Side-chain swaps in an antibody against a DUF1488 protein

The target is a DUF1488 family protein from Gammaproteobacteria.

Target sequence: MEEWTFDYDDHEYKINPRSIEFVGACNGNRYVFRVLASTLNDFFETADDRESAIDNYLENMDDIHRAAESVAAENEENEDSPHFYIEAEDLAEFC

Starting antibody Fv, numbered sequentially along each chain: VH: EVQLVQSGAEVKKPGESLKISCKGSGYKFKLYAIGWVRQMPGKGLEWMGIIRPLKSQTRYSPSFQGQVTISADKSISTAYLQWSSLKASDTAMYYCARGVGSRPRLRFWGQGTLVTVSS VL: DIQMTQSPSSLSASVGDRVTITCRASQSISKYLNWYQQKPGKAPKLLIYAASKLQSGVPSRFSGSGSGTDFTLTISSLQPEDFATYYCQQSYDPYITFGQGTKVEVK

The two are predicted to dock like this:
């Protein structure tokens, strides 16, 4: 049985591409997840800027982490970081 | 340009069935939840429930659980609210509204469908 | 479920007045509170979300404040188009609830 943990403070805003990257741990391994800033801002219907993307992530973090678990269960990780991508359909399912 | 267009007004008798519709356009319908809101004449807004079209996940307000059915057809970008047996107390204006996330704010609303149930 | 109680149920005001409407939740809802305006025969319009964030296209005379259980909508200088009914709505609980409404009428 695999258990995921996500640290509240383990995320970072990136600019190439504009995104939030956050970290989950499973079976002693760290995995990086990416969600584009535009995906967050479009989905949550906020302005398309950095502050809005961060707010959208922080306010919906529990749901986004549940989406991340599902993505990791259904996909193979990339060899290089980011290991998984969170898309609009993943947000639509869990958020 | 996001639009929710509801089906027209209905005049029905108690015991009849009814299905009203809410068609979304100008956005990716399957990605956004549709909620239903009742407003009885001269009264406030009442939340009925929500559907996430992507996987047809529904959640009903306790007051409406078992009283109505919420559904959606992604292929035609349409959500539905239906009754198997109408009561006079179902007389109301019914709105659909587009929400997002499990904590929806309702920015986009349909024009409303007036349902009148009288003998 | 979470009960939302608005105060007052109605008020009379003149153009230019400062109008304050309150909304109280039966339990803490953090900042997950939205405000709507509804005019007769029209669908509601979102004004404020997340307690204090102004929706795009809404005039700056509207503002919201509060967190936890007590929330306030303020119209700094009432305009003729602001005579309407206002609703709060909590979005903390999946079982969403609205306040009963506050009607703002011409004095």
């Amino acid at each position: 049985m695999e258990e995921w943990t996500f640290d509240y403070d383990d995320h970072e805003y990136k600019i190439n591409p504009r995104s939030i990257e956050f970290v989950g741990a499973c079976n002693g391994n760290r995995y990086v997840f990416r969600v584009l800033a535009s995906t967050l801002n479009d989905f949550f219907e906020t302005a398309d800027d950095r502050e809005s993307a961060i707010d959208n992530y922080l306010e919906n973090m529990d749901d986004i982490h549940r989406a991340a678990e599902s993505v990791a269960a259904e996909n193979e990780e990339n060899e290089d970081s980011p290991h998984f991508y969170i898309e609009a359909e993943d947000l639509a399912e869990f958020c | 340009e996001v639009q929710l267009v509801q089906s027209g007004a209905e005049v029905k008798k108690p015991g009849e069935s009814l299905k009203i519709s809410c068609k979304g356009s100008g956005y990716k319908f399957k990605l956004y939840a549709i909620g239903w809101v009742r407003q009885m004449p001269g009264k406030g807004l009442e939340w009925m429930g929500i559907i996430r079209p992507l996987k047809s996940q529904t959640r009903y307000s306790p007051s409406f659980q078992g009283q109505v059915t919420i559904s959606a057809d992604k292929s035609i970008s349409t959500a539905y609210l239906q009754w198997s047996s109408l009561k006079a107390s179902d007389t109301a204006m019914y709105y659909c509204a587009r929400g997002v996330g499990s904590r929806p704010r309702l920015r986009f609303w349909g024009q409303g469908t007036l349902v009148t149930v009288s003998s | 479920d979470i009960q939302m109680t608005q105060s007052p149920s109605s008020l009379s005001a003149s153009v230019g007045d400062r109008v304050t409407i309150t909304c109280r939740a039966s339990q803490s809802i953090s900042k997950y509170l939205n405000w709507y305006q509804q005019k007769p025969g029209k669908a509601p319009k979102l004004l404020i979300y997340a307690a204090s964030k102004l929706q795009s296209g809404v005039p700056s005379r509207f503002s919201g404040s509060g967190s936890g259980t007590d929330f306030t909508l303020t119209i700094s200088s009432l305009q003729p188009e602001d005579f309407a009914t206002y609703y709060c709505q909590q979005s903390y609980d999946p079982y969403i609830t609205f306040g009963q409404g506050t009607k703002v009428e011409v004095k």

All structures and binding effects here come from computation, not from experiment.

1. What do heavy-chain Arg98Lys and light-chain Tyr32Trp do together? Arg98, in CDR-H3, forms a salt bridge with target Glu45, while Tyr32, in CDR-L1, grazes target Glu59. Result: the mutant ranks better and becomes the parent. Lys98 keeps the bridge, and Trp32 still only brushes Glu59. Heavy-chain Ser102 gains contact with target Cys95 as Val100 loses target Phe43. These shifts do not reveal which swap helps.

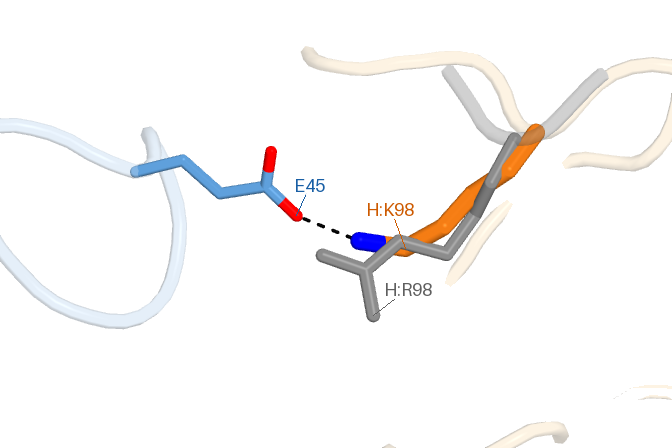
Heavy-chain Arg98Lys beside target Glu45, with the old side chain gray, the new one orange and the target blue. Each close-up shows one of several predicted models, with close polar atoms joined by dashes; the text follows the consensus of the predictions, so the two can differ.

2. How do heavy-chain Val100Ile and Arg103His fare? In CDR-H3, Val100 rests against target Phe44 and Glu45, and Arg103 has no lasting partner. Result: the modelled interaction gets stronger, and both swaps are carried forward. Ile100 keeps valine's contacts, while His103 lightly meets target Glu59 and Asn60. A compact ring may settle there more readily than a long, flexible arginine, though either swap could be responsible.

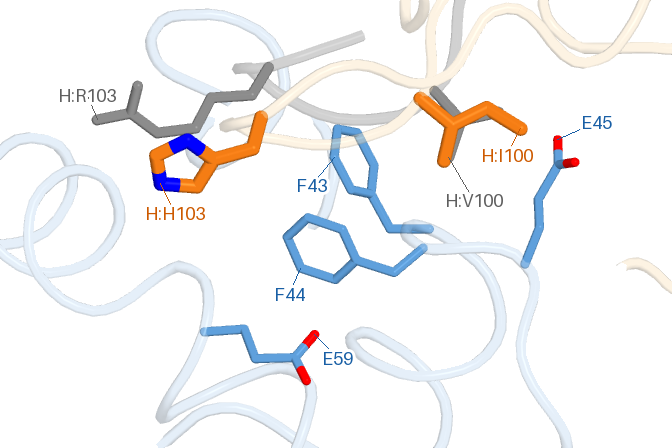
Heavy-chain Val100Ile and Arg103His with target Phe43, Phe44, Glu45 and Glu59.

3. What happens on reversing one of those with heavy-chain Ile100Val? Ile100 lies against target Phe44 and Glu45. Result: the ranking is about the same, so the parent stays. Valine sits against Phe43 and Phe44, and other contacts shuffle, including loss of the salt bridge from heavy-chain Arg107 to Glu45. Either branched hydrophobic residue seems to suit this spot, which points to His103 as the source of the previous gain.

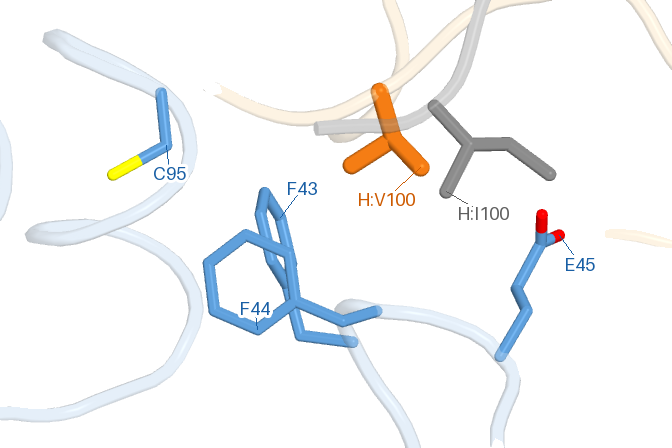
Heavy-chain Ile100Val with target Phe43, Phe44, Glu45 and Cys95.

4. Does shape matter in heavy-chain Leu54Ile? Leu54, in CDR-H2, touches Glu89 and Ala92 on the target's last helix. Result: this swap is predicted to strengthen binding and joins the parent. Ile54 holds those contacts and also reaches Glu93. The two residues are isomers, so branching nearer the backbone probably gives a closer fit along the helix.

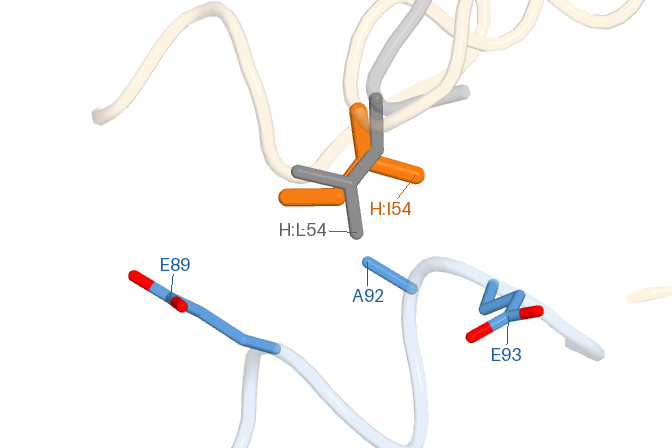
Heavy-chain Leu54Ile with target Glu89, Ala92 and Glu93.

5. What about heavy-chain Phe108Met? Phe108, at the end of CDR-H3, just skims target Glu45. Result: the score is essentially unmoved, and the swap is set aside. Met108 makes no persistent target contact, while heavy-chain Ser102 picks up target Asn60. The ring apparently contributes little to the interface.

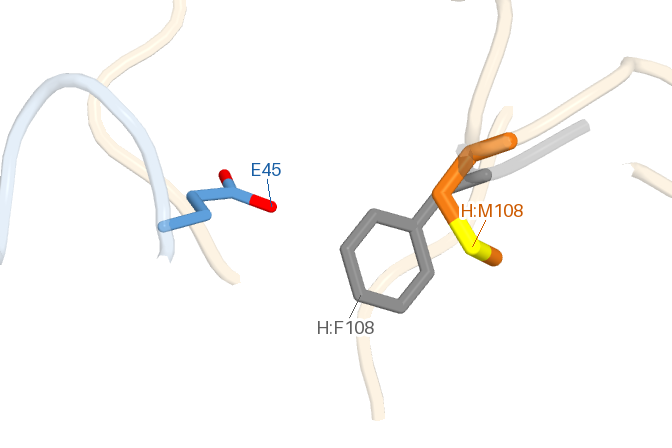
Heavy-chain Phe108Met near target Glu45.

6. How does CDR-H3 respond to heavy-chain Gly101Ala and Ser102Leu? Gly101 lies lightly against target Phe44 and Cys95. Ser102 hydrogen-bonds to target Asp63 and touches Cys95. Result: the mutant is far inferior by the score. Ala101 only grazes Cys95, and Leu102 contacts Asn60, Asp63 and Cys95 but has no hydroxyl to offer. Heavy-chain Tyr32 loses its hydrogen bond to the Phe43 backbone, although Arg52 gains bonds to the target backbone. Crowding, or a greasy group against an aspartate, could be to blame.

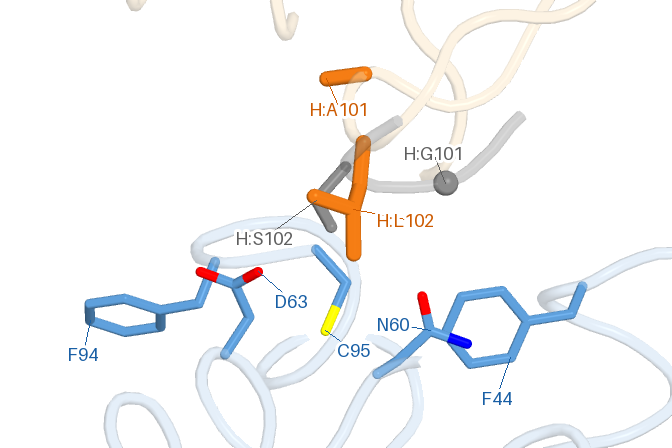
Heavy-chain Gly101Ala and Ser102Leu with target Phe44, Asn60, Asp63, Phe94 and Cys95.

7. What does heavy-chain Gly101Pro do alone? The glycine has only glancing contact with target Phe44 and Cys95. Result: the modelled interaction gets much weaker. Pro101 presses against Cys95, and heavy-chain Arg107 loses its bridge to Glu45. The loop may need glycine's small size or backbone freedom, an idea that also fits the alanine mutant.

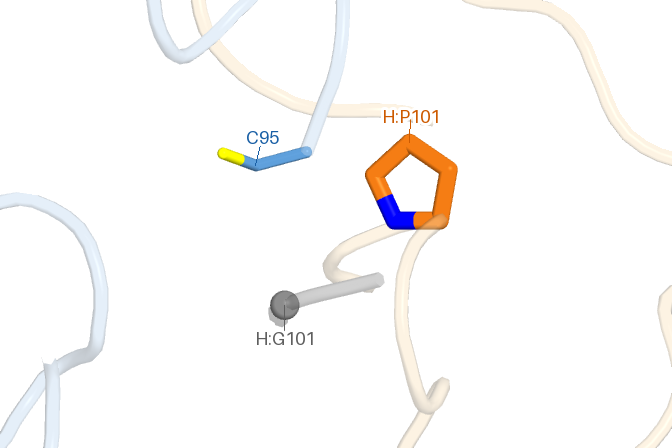
Heavy-chain Gly101Pro near target Cys95, with the old binder overlaid on the new pose.

8. What comes of adding a charge with heavy-chain Ile100Arg? Ile100 sits against target Phe44 and the acidic Glu45. Result: the mutant ranks far worse. Arg100 retains those contacts, bridges to Glu45 and hydrogen-bonds to the Phe44 backbone. However, heavy-chain Arg105 loses its own bond to that backbone, and light-chain Lys31 no longer lies against target Glu59. Arginine may simply compete with its neighbours, while placing a bulky charge where valine or isoleucine fits.

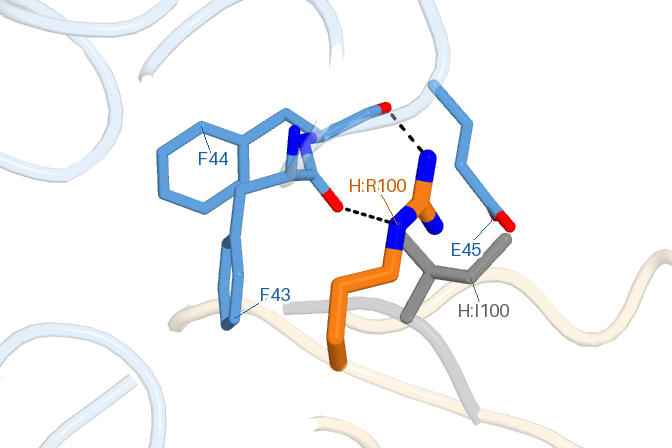
Heavy-chain Ile100Arg with target Phe43, Phe44 and Glu45.

9. What follows from heavy-chain Lys98His and Ser102Ile? Lys98 pairs with target Glu45, while Ser102 bonds to Asp63 and touches Cys95. Result: the pair ranks far below the parent. The prediction yields no reliable binding arrangement, so new contacts cannot be assigned. Histidine is shorter and mostly uncharged, and isoleucine lacks a hydroxyl, so both polar links are plausibly lost.

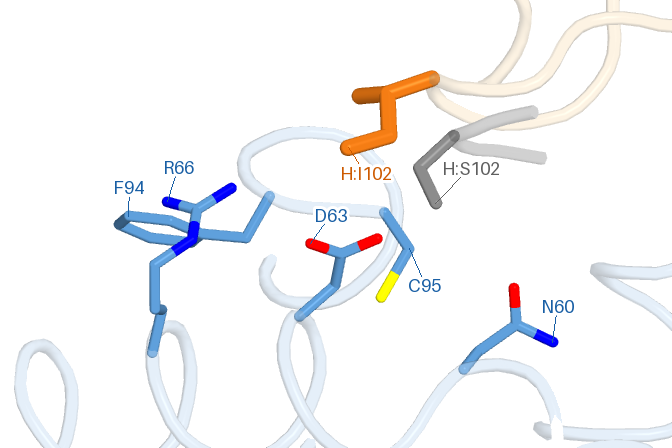
Heavy-chain Ser102Ile with target Asn60, Asp63, Arg66, Phe94 and Cys95.

10. What if an arginine moves along CDR-H3, through heavy-chain Ser102Arg and Arg105Gly? Ser102 engages target Asp63 and Cys95, and Arg105 hydrogen-bonds to the backbone of Phe44 and Glu45. Result: the change is predicted to weaken binding greatly. Arg102 merely brushes Asn60 and Asp63, forming no salt bridge, and Gly105 has no stable contact. Hydrogen bonds disappear at both sites, and their shares of the cost cannot be separated.

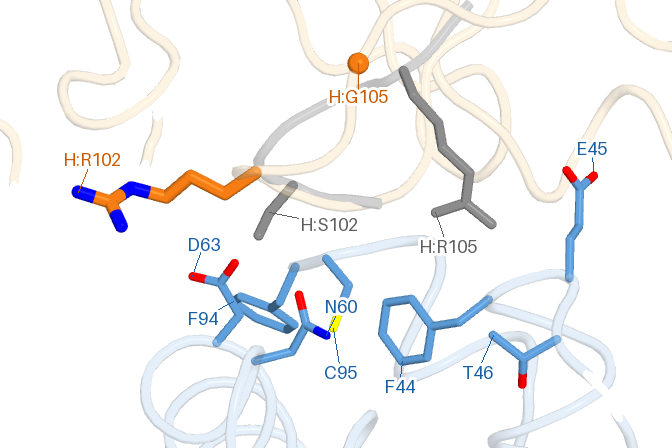
Heavy-chain Ser102Arg and Arg105Gly with target Phe44, Glu45, Asn60 and Asp63.

11. How do heavy-chain Tyr32Ile and light-chain Trp32Lys compare with the aromatics they replace? Tyr32, in CDR-H1, leans on target Phe43 and hydrogen-bonds to the backbone of Asp42 and Phe43. Trp32 rests against target Glu59. Result: by the score, the mutant is much inferior. Ile32 still meets Phe43 but forms no hydrogen bonds. Lys32 bonds to the Glu59 backbone, while neighbouring light-chain Lys31 loses its bridge to that residue. The missing hydroxyl and the adjacent positive charges are both possible causes.

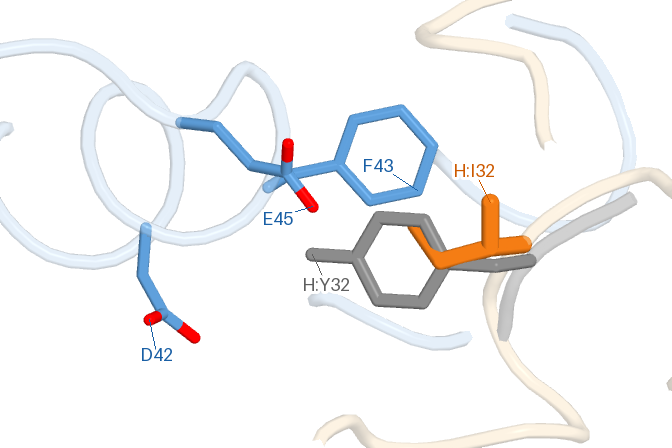
Heavy-chain Tyr32Ile with target Asp42, Phe43 and Glu45.

12. What is the effect of heavy-chain Lys30His? Lys30, in CDR-H1, lies against target Glu89 and forms a salt bridge with it. Result: predicted binding is about level, and the parent keeps lysine. His30 hydrogen-bonds to Glu89 instead, suggesting that a polar partner suffices here without a full charge.

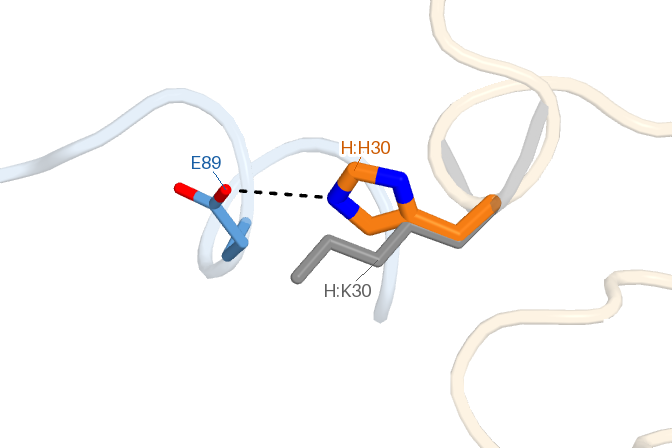
Heavy-chain Lys30His beside target Glu89.

13. Where do heavy-chain Arg52Ser and light-chain Tyr49Gln lead? Arg52, in CDR-H2, skirts target Ala92, Glu93 and Cys95, and the framework residue Tyr49 grazes target Thr46. Result: the modelled interaction weakens sharply. Ser52 faintly touches Ala92, and Gln49 faintly touches Glu59. Heavy-chain Lys55 loses its bridge to Glu93, and heavy-chain Tyr32 its bond to Asp42. The large original side chains may support the interface indirectly, since their own light contacts hardly explain the drop.

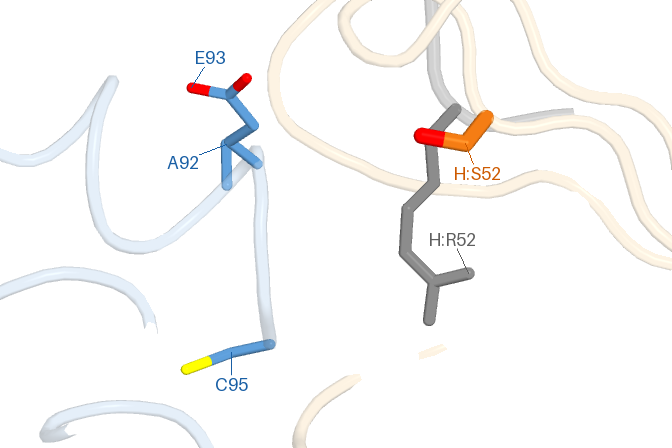
Heavy-chain Arg52Ser with target Ala92, Glu93 and Cys95.

14. What does shortening two side chains do, with heavy-chain Gln57Asn and Ile100Val? Gln57, in CDR-H2, hydrogen-bonds to the backbone of target Glu93, and Ile100 contacts Phe44 and Glu45. Result: the mutant is superior by the score and becomes the parent. Asn57 keeps the bond, and Val100 settles against Phe43 and Phe44. Heavy-chain Tyr32, Arg52 and Ser102 gain contact with target Glu45, Phe94 and Asn60, respectively, while Arg105 and Arg107 lose polar links. Valine alone was neutral in an earlier parent, so the shorter, less flexible Asn57 may be what helps, though it is not tested alone.

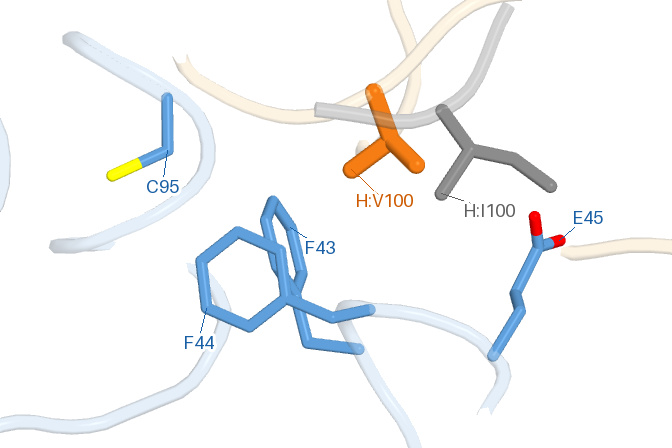
Heavy-chain Ile100Val with target Phe43, Phe44, Glu45 and Cys95.

15. How does the original residue perform in heavy-chain Lys98Arg? Lys98 forms a salt bridge with target Glu45. Result: the mutant ranks worse, so lysine stays. Arg98 makes the same bridge, but heavy-chain Tyr32 loses contact with Glu45. Lysine's slimmer tip may fit this shared space better, consistent with the first mutant.

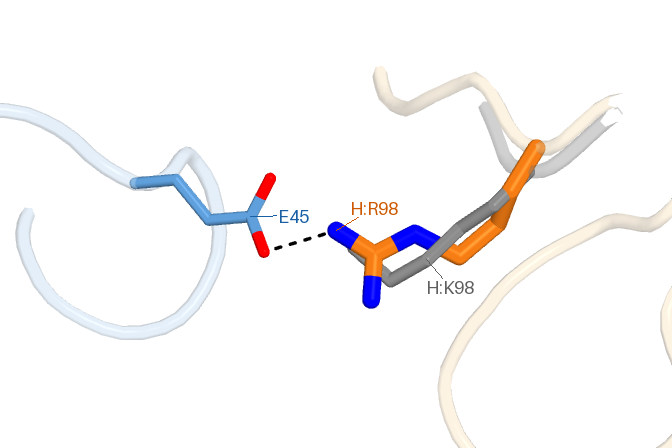
Heavy-chain Lys98Arg beside target Glu45.

16. What do heavy-chain Tyr32Lys and Ser102Lys bring to this acidic surface? Tyr32 bonds to the backbone of target Asp42 and Phe43 and rests against Phe43 and Glu45. Ser102 hydrogen-bonds to target Asn60 and Asp63. Result: predicted binding is far weaker. Lys32 touches Phe43 and bridges to Glu45 but loses the backbone bonds. Lys102 retains only a bond from its own backbone to Asn60, and heavy-chain His103 loses its bond to Glu59. Extra charge seems a poor substitute for well-placed hydroxyls.

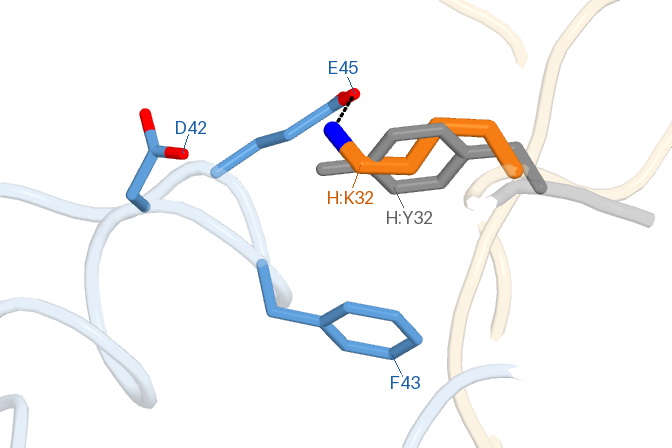
Heavy-chain Tyr32Lys with target Asp42, Phe43 and Glu45.

The best design overall is mutant 14, which ranks far better than the start and has a confidently predicted interface. It carries heavy-chain Leu54Ile, Gln57Asn, Arg98Lys and Arg103His, plus light-chain Tyr32Trp.

Final sequence: VH: EVQLVQSGAEVKKPGESLKISCKGSGYKFKLYAIGWVRQMPGKGLEWMGIIRPIKSNTRYSPSFQGQVTISADKSISTAYLQWSSLKASDTAMYYCAKGVGSHPRLRFWGQGTLVTVSS VL: DIQMTQSPSSLSASVGDRVTITCRASQSISKWLNWYQQKPGKAPKLLIYAASKLQSGVPSRFSGSGSGTDFTLTISSLQPEDFATYYCQQSYDPYITFGQGTKVEVK

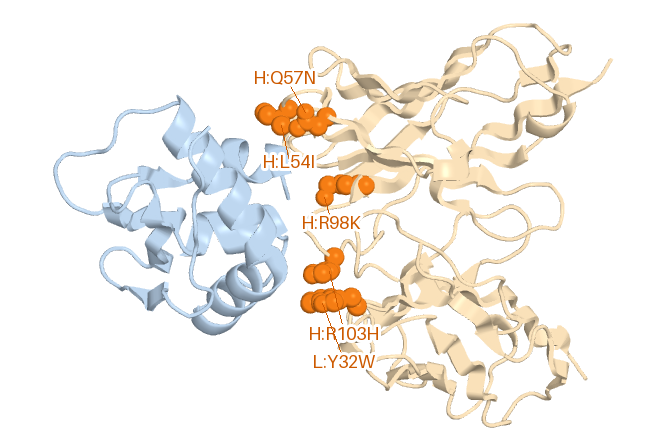
The final complex, with the target pale blue, the binder pale orange and side chains that differ from the start as orange spheres.

So what does this target want? Around target Asp42 to Glu45, the predictions favor valine or isoleucine at heavy-chain 100, lysine over arginine at 98, and a tyrosine at 32 that bonds to the target backbone. At target Glu59, Asn60 and Asp63, they favor small, polar heavy-chain Ser102 and His103 following a flexible Gly101, with light-chain Lys31 and Trp32 also meeting Glu59.

Along the target's C-terminal stretch, the favored heavy-chain residues are hydrophobic Leu31 and Ile54, lysine or histidine at 30, Lys55 for salt bridges to target Glu74 and Glu93, and Arg52 and Asn57 for bonds to the backbone.

The clearest things to avoid are heavy-chain Pro101 and Arg100. Every mutant replacing heavy-chain Tyr32, Arg52, Ser102 or Arg105 also ranks far worse, though always with a second swap present. Acidic as this target is, the predictions favor close fit and preserved hydrogen bonds over added positive charge.